Client: The target is a putative alpha/beta superfamily hydrolase or acyltransferase from Gammaproteobacteria: MLADHGRSQKPNPMKTKLYLIPGTLCNARLWTELAPYLSDYELEHLPIPSGAAPEHLVEHLASALPSHKSVLVGFSLGAYLAALLTVRYPEKVAALMLVSNSPCPLSAQEQVSRQYSLQLITEFGYKGISQKKAEALVDSAKLSPDALQYIVNIIRQMDAELGEDTLKAQLGVTSERRDLKDELLKLTLPLCFVYSEQDPLINTHWMQHFMQSSQKRHQPSSPVVFHAVAGSGHMLPLEQPALLSRYIKQWLGEI

The starting design is a 64-residue minibinder: MLTEEEIEEIVEELQETYEEFVSNNGFDPEENKEIFMELLIEYFSDQFGEDDLLVIISRLFKKL

Computed backbone of the complex, before any changes:
């Protein structure tokens, strides 16, 4: 209740604003379970622009940010793009959290799998993400049947709402990822990684190497924070919203 | 649910898709069969009954 209870009509203090950048075939539904845990924050969903050329995506995302520094939380592809935005425009970013992404090139196996998938879509059409494919994005063994199906339904609904053209464009972006290790190590702003060691899309060797390098190079400024989550797959905002919110709050309380 | 003719047509189309992919990327066709089969199962699992999909995959594997 923001009405005057015997006081003047002063503006409320601004909440800390978080810009949330989603992953491949994700829209604002990705944050549905996380948002109630972050009621003390202003949350702005920052969609990946449709129709922008890959080399201009970061320009479009950066143009959506205000003139003052912003706190970015990126998930999966959105984490990679947030990292790329930050290394290019560090003056626009106050703090960066990367969820479920190791900002490096796809593995050879991931590249082959993406090419086969595109070939199948080209030849036979896109019918949406299958139940089996959606289940593979989460830690099915750690979820009750009802929880699993709830998350799968959200994944499939986002896929249906965004569609084939979005998928093809975003898969194209991921195929051109480069290794951001050295550029991220030069950042002096707060940086946090949150990921699951059971996430098949995380390059754990890259993460370990980055962690070791950050300890040698970032100690005098702002230490890089790492949270390796157990019992989860790729979809942390849906699988572990309470835990993710706790890490966000902890991290923002320390910066 | 699928006729024999429909199954054979799908198998032939999948074989051509695989051969085109392997040729375009210079991959060893034997080394990529299992990845392709896993992707086919994921792609088609909502579209075909389990029995039809099993027949398709089995015939395709023998042809590749």
């Amino acid at each position: 209740m923001l009405a005057d209870h015997g006081r003047s009509q002063k503006p409320n203090p601004m909440k800390t604003k978080l810009y949330l950048i989603p992953g491949t075939l994700c829209n604002a539904r990705l944050w549905t379970e996380l948002a109630p845990y972050l009621s003390d924050y202003e949350l702005e969903h920052l969609p990946i622009p449709s129709g922008a050329a890959p080399e201009h995506l970061v320009e479009h995302l950066a143009s959506a940010l205000p003139s003052h520094k912003s706190v970015l939380v990126g998930f999966s592809l959105g984490a990679y793009l947030a990292a790329l935005l930050t290394v290019r425009y560090p003056e626009k970013v106050a703090a960066l959290m990367l969820v479920s992404n190791s900002p490096c090139p796809l593995s050879a196996q991931e590249q082959v799998s993406r090419q086969y998938s595109l070939q199948l879509i080209t030849e036979f059409g896109y019918k949406g993400i299958s139940q089996k494919k959606a289940e593979a994005l989460v830690d099915s063994a750690k979820l009750s049947p009802d929880a699993l199906q709830y998350i799968v339904n959200i994944i499939r609904q986002m896929d249906a709402e965004l569609g084939e053209d979005t998928l093809k464009a975003q898969l194209g972006v991921t195929s051109e990822r480069r290794d951001l290790k050295d550029e991220l190590l030069k950042l002096t702003l707060p940086l946090c990684f949150v990921y699951s060691e059971q996430d098949p899309l995380i390059n754990t060797h890259w993460m370990q190497h980055f962690m070791q390098s950050s300890q040698k190079r970032h100690q005098p400024s702002s230490p890089v924070v790492f949270h390796a989550v157990a019992g989860s797959g790729h979809m942390l905002p849906l699988e572990q919203p309470a835990l993710l919110s706790r890490y966000i709050k902890q991290w923002l309380g320390e910066i | 649910m699928l006729t024999e003719e429909e199954i054979e047509e799908i198998v032939e189309e999948l074989q051509e898709t695989y051969e085109e992919f392997v040729s375009n990327n210079g991959f060893d066709p034997e080394e990529n069969k299992e990845i392709f089969m896993e992707l086919l199962i994921e792609y088609f699992s909502d579209q075909f009954g389990e029995d039809d999909l099993l027949v398709i995959i089995s015939r395709l594997f023998k042809k590749l």

Where do they meet?

Consultant: Two binder helices and their connecting loop cover a target helix bearing V112, Y116, L120 and F124. The second binder helix also reaches a polar patch around target S130, K132, K133 and R156. Every structure and binding outcome here is computed, not measured.

Client: Evaluate E13R, F21L and Y43F together. Binder E13 touches target F124, F21 lies against Q115, Y116 and Q119, and Y43 contacts L120 and F124 while hydrogen-bonding to the G125 backbone.

Consultant: Predicted affinity increases, making this mutant the working design. R13 adds a hydrogen bond to the target's E123 backbone, L21 keeps the old partners, and F43 trades its hydrogen bond for contact with I121. That hydrophobic patch may suit a plain ring, though no edit is isolated.

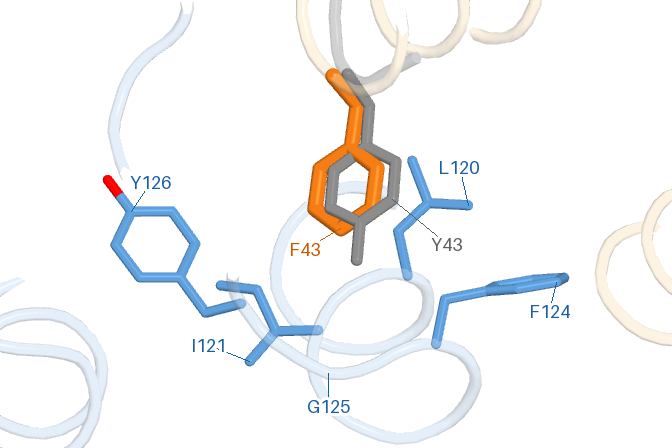
Y43F beside target L120, I121, F124 and G125, with the old side chain gray, the new one orange and target residues blue. Each close-up shows one of several predicted models, with close polar atoms joined by dashes; a bond that most other predictions lack is treated as absent in the text.

Client: Tell me what R13E, L14A and E42D do to affinity. Binder R13 and L14 both touch target F124, and R13 bonds to E123. E42 bonds to S130 and forms a salt bridge with K133.

Consultant: They lower it sharply in the prediction. E13 loses the E123 bond, A14 hardly reaches F124, and D42 keeps the salt bridge but loses S130. Less cover for F124 and an acid near E123 could both hurt.

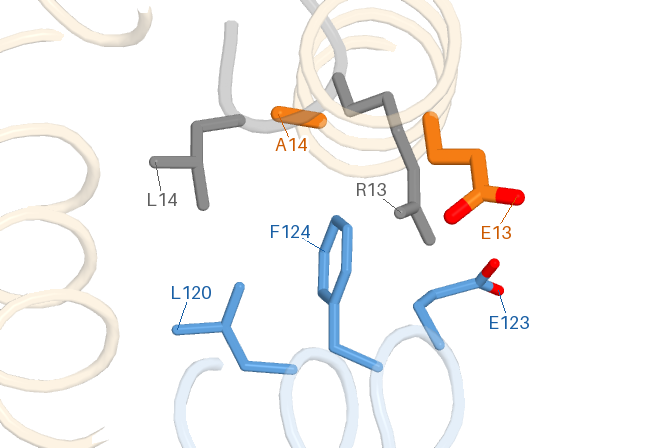
R13E and L14A near target L120, E123 and F124.

Client: Do F27L and E31I leave binding unchanged? F27, in the binder's loop, rests on target V112, Q115 and Y116, while E31 has no lasting contact.

Consultant: No, predicted binding goes up, and both edits join the working design. L27 sits against target A108, Q109 and V112, I31 reaches Q109, and binder N32 gains a hydrogen bond to Y116. Aliphatic side chains seem to fit this end of the helix.

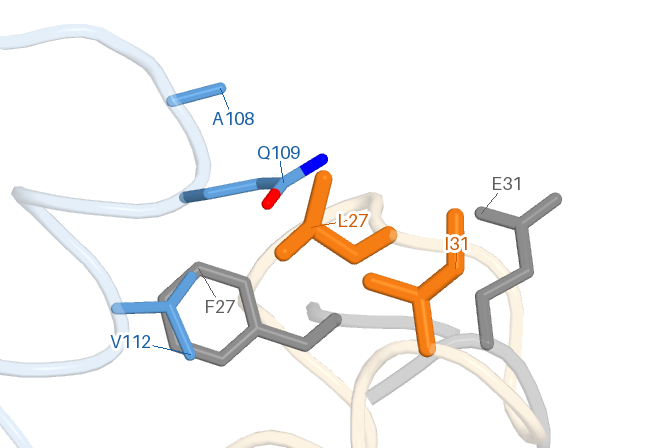
F27L and E31I by target A108, Q109 and V112, with the old binder laid onto the new pose.

Client: Up, down or flat for P29K, F36M and Q47A? Binder P29 makes no steady contact, F36 touches target Y116, and Q47 touches K127.

Consultant: Flat, as modelled, so the working design stays. K29 remains out of contact, M36 still meets Y116, and A47 lets go of K127. Apparently neither the ring at 36 nor the K127 contact is essential.

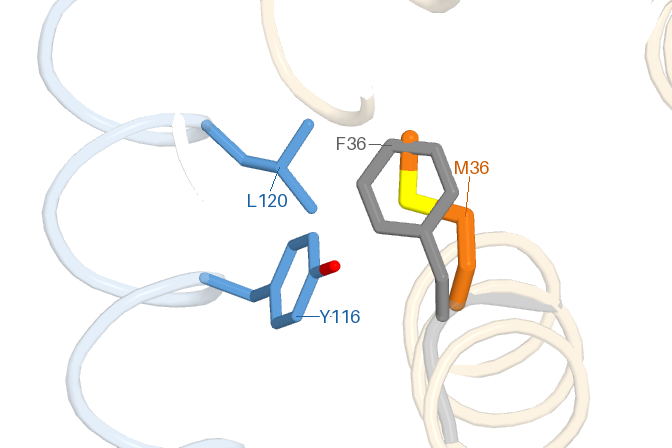
F36M beside target Y116 and L120.

Client: I'm tempted to drop the mutant with L27H, F36Y and Q47H. Binder L27 touches target A108, Q109 and V112, F36 touches Y116, and Q47 touches K127. Would I miss a better binder?

Consultant: No, drop it; predicted binding declines. H27 loses Q109, while Y36 and H47 keep their partners. The binder's first helix also loses contacts with V112, Y116 and Q119. Added polarity at 27 or 36 may unsettle the packing.

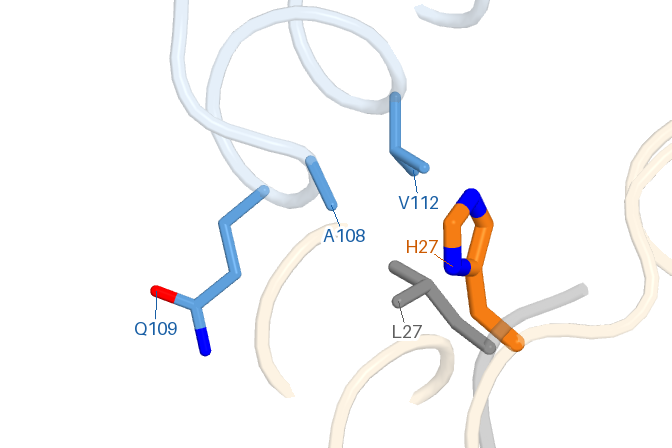
L27H against target A108, Q109 and V112.

Client: Evaluate E20Y, I35E and F44Y. Binder E20 sits near the like charge of target E123, I35 packs against Q109 and S113, and F44 against F124.

Consultant: Predicted affinity decreases greatly. Y20 only grazes Q119, E35 scarcely reaches its partners, and binder L27 slips off A108 and Q109. Y44 gains hydrogen bonds to the L120 and G125 backbones, but putting a charge into the packing at 35 may cost more.

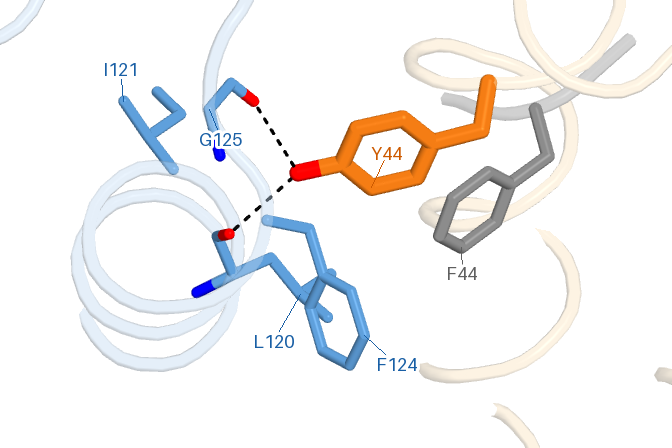
F44Y among target L120, I121, F124 and G125.

Client: What do L14F, I35V and E42P do to affinity? Binder L14 touches target F124, I35 touches Q109 and S113, and E42 engages S130 and K133.

Consultant: They lower it, by the prediction. F14 adds L120, although binder F43 loses that residue, and V35 adds V112. P42 keeps the backbone bond to S130 but cannot form the K133 salt bridge. That loss, or proline straining the helix, could be responsible.

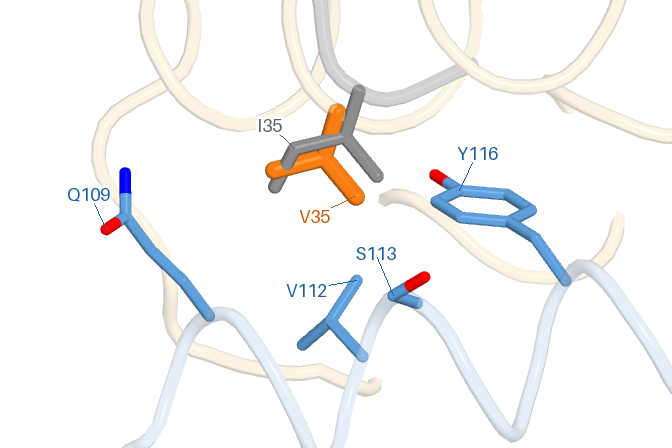
I35V beside target Q109, V112, S113 and Y116.

Client: Do Y18F, L39E and Q47A leave binding unchanged? Binder Y18 lies on target Y116, L39 on Y116 and L120, and Q47 on K127.

Consultant: No, computed binding goes far down. F18 and A47 only brush their partners. E39 hydrogen-bonds to S117 and touches S113 and Y116, but gives up L120. Since Q47A was tolerated earlier, I suspect the carboxylate in this hydrophobic stretch.

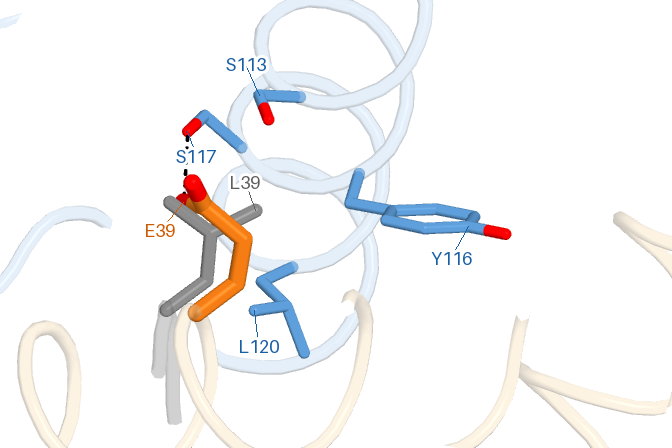
L39E among target S113, Y116, S117 and L120.

Client: Up, down or flat for N32D with F36K? Binder N32 hydrogen-bonds to target Y116, and F36 packs against it.

Consultant: Down, by a large predicted margin. D32 keeps the bond and K36 the contact, but binder T17 loses Q119 and Y18 loses Y116. Charges beside the target's ring are probably costly to shield from water.

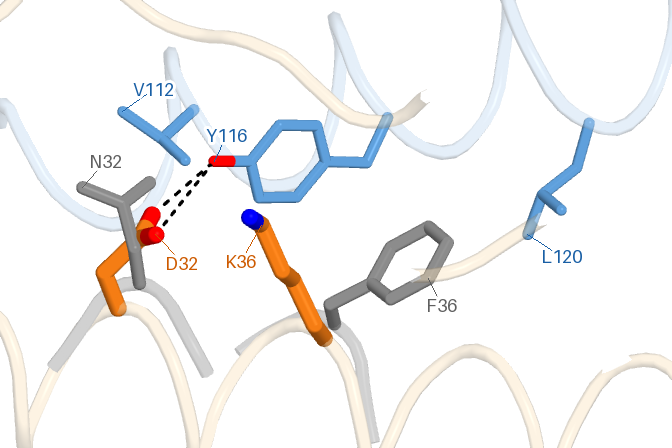
N32D and F36K near target V112, Y116 and L120.

Client: Would skipping L21M, N32L and L39I mean missing a better binder? Binder L21 touches target Y116 and Q119, N32 bonds to Y116, and L39 touches Y116 and L120.

Consultant: No, it is predicted to bind about the same, so the working design stands. M21 meets V112 and Y116, I39 meets S113, Y116 and S117, and L32 just grazes V112. Uncharged replacements seem tolerable here, even without the hydrogen bond from 32.

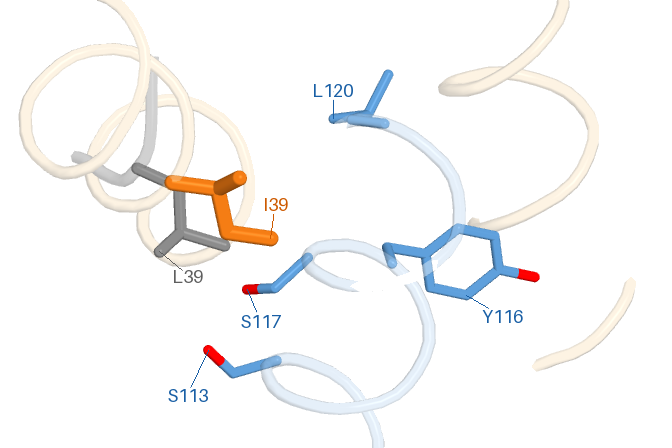
L39I among target S113, Y116, S117 and L120.

Client: Evaluate N32D, I35L and E42D. Binder N32 bonds to target Y116, I35 touches Q109 and S113, and E42 engages S130 and K133.

Consultant: Expected affinity decreases steeply. D32 loses its hydrogen bond, L35 shifts to V112 and Y116, and the shorter D42 loses the salt bridge. N32D and E42D each appeared in an earlier poor mutant, so both are suspect, though neither is tested alone.

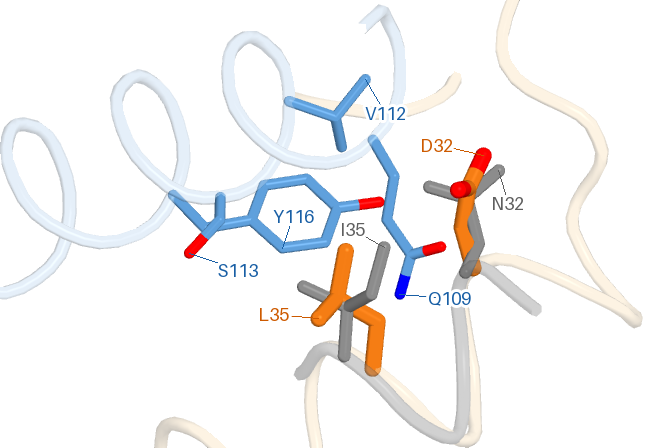
I35L and N32D beside target Q109, V112, S113 and Y116.

Client: Tell me what I41E and D46N do. Binder I41 touches target K132. D46 touches S130, bonds to the Q131 backbone and forms a salt bridge with R156.

Consultant: They lower predicted affinity. E41 gains a salt bridge with K132, and N46 hydrogen-bonds to R156 and the backbone of K127, G128 and I129. Those gains may not repay losing the charge pair with R156 and the isoleucine's packing.

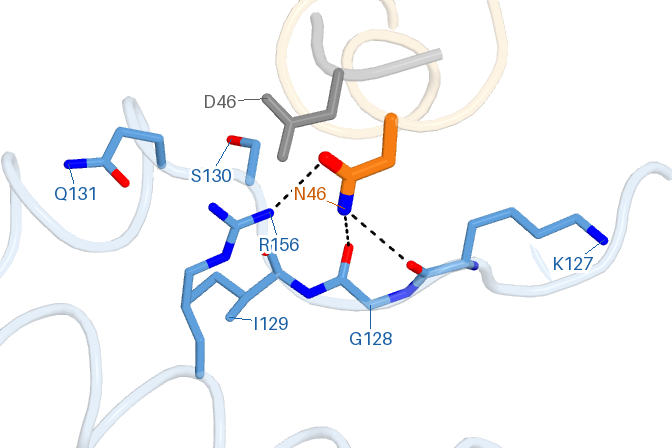
D46N by the target's K127 to Q131 stretch and R156.

Client: Do T17I, Y18F and F36M leave binding unchanged? Binder T17 touches target Q119, while Y18 and F36 touch Y116.

Consultant: No, modelled binding goes up, and this becomes the working design. I17 spans Q119, L120 and E123, F18 adds L120, and M36 stays on Y116. Binder I10 and V22 also reach F124 and Y116, respectively. Better hydrophobic cover of L120 is a plausible reason. Y18F's earlier poor showing may therefore reflect its companions.

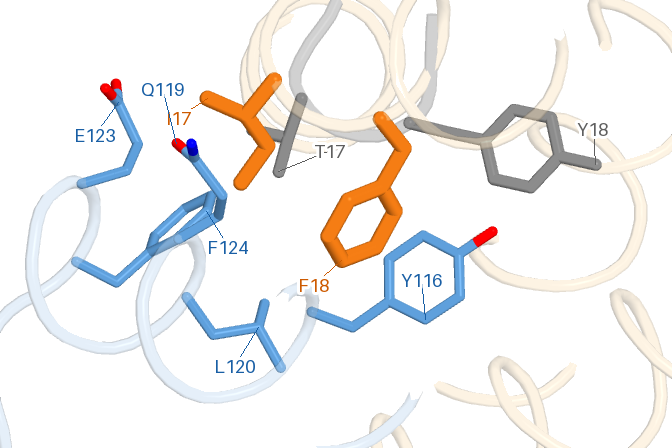
T17I and Y18F along target Y116, Q119, L120, E123 and F124.

Client: Up, down or flat for L21K, F43P and S45N? Binder L21 touches target Q115 and Y116, and F43 touches L120, I121 and F124. S45 bonds to S130 and touches K132.

Consultant: Far down, in the prediction. K21 keeps its partners and adds Q119, but P43 loses all steady contact and N45 hardly meets S130. Removing the ring likely uncovers the hydrophobic patch, and proline may distort the helix.

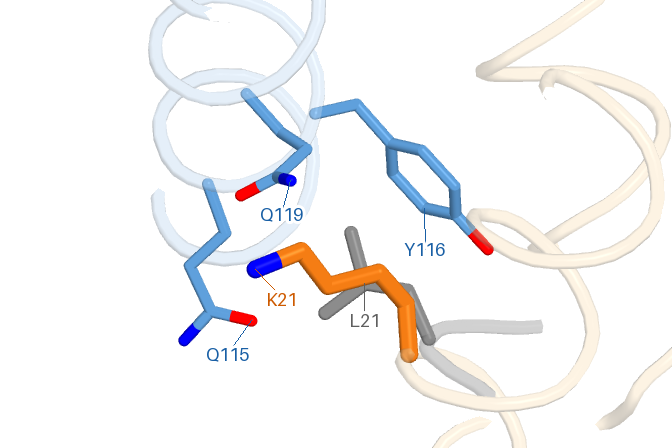
L21K beside target Q115, Y116 and Q119.

Client: I'm tempted to drop R13H with I17Q. Binder R13 now has a salt bridge and backbone bond to target E123, and touches F124. I17 covers Q119, L120 and E123. Would I miss a better binder?

Consultant: No, predicted binding declines. H13 still touches E123 and F124 but loses both polar links. Q17 hydrogen-bonds to Q119 and leaves L120. The new bond probably cannot replace the charge pair and hydrophobic cover.

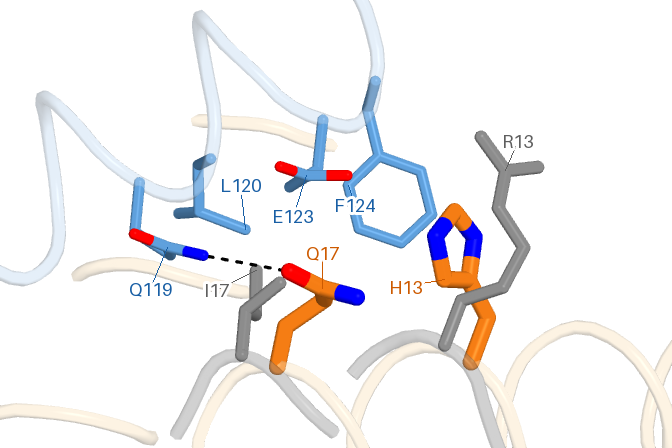
I17Q and R13H near target Q119, L120, E123 and F124.

Client: Which design comes out best, then?

Consultant: The one carrying E13R, T17I, Y18F, F21L, F27L, E31I, F36M and Y43F. It has a confidently modelled interface and is predicted to bind far better than the start: MLTEEEIEEIVERLQEIFEELVSNNGLDPEINKEIMMELLIEFFSDQFGEDDLLVIISRLFKKL

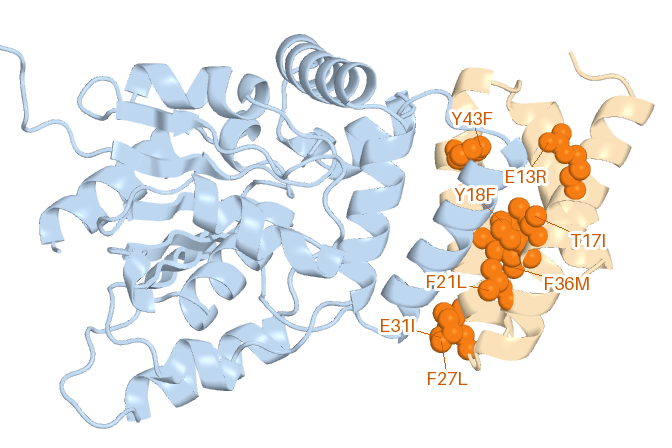
The final complex, with the target pale blue, the binder pale orange and side chains that differ from the start as orange spheres.

Client: What does this target want from a binder?

Consultant: The predictions favor hydrophobic cover along its helix. Binder L14, I17, F18, F43 and F44 enclose target L120 and F124. Uncharged residues at 21, 32, 36 and 39 surround Y116, and aliphatic ones at 27, 31 and 35 cover the Q109 end. At the edges, they favor charge pairs: binder R13 with target E123, E42 with K133, and D46 with R156.

They disfavor charges at binder 32, 35, 36 and 39, proline at 42 or 43, shortening L14 or E42, and trading packing for hydrogen bonds. Because the edits came in groups, these patterns are firmer than the verdict on any single residue.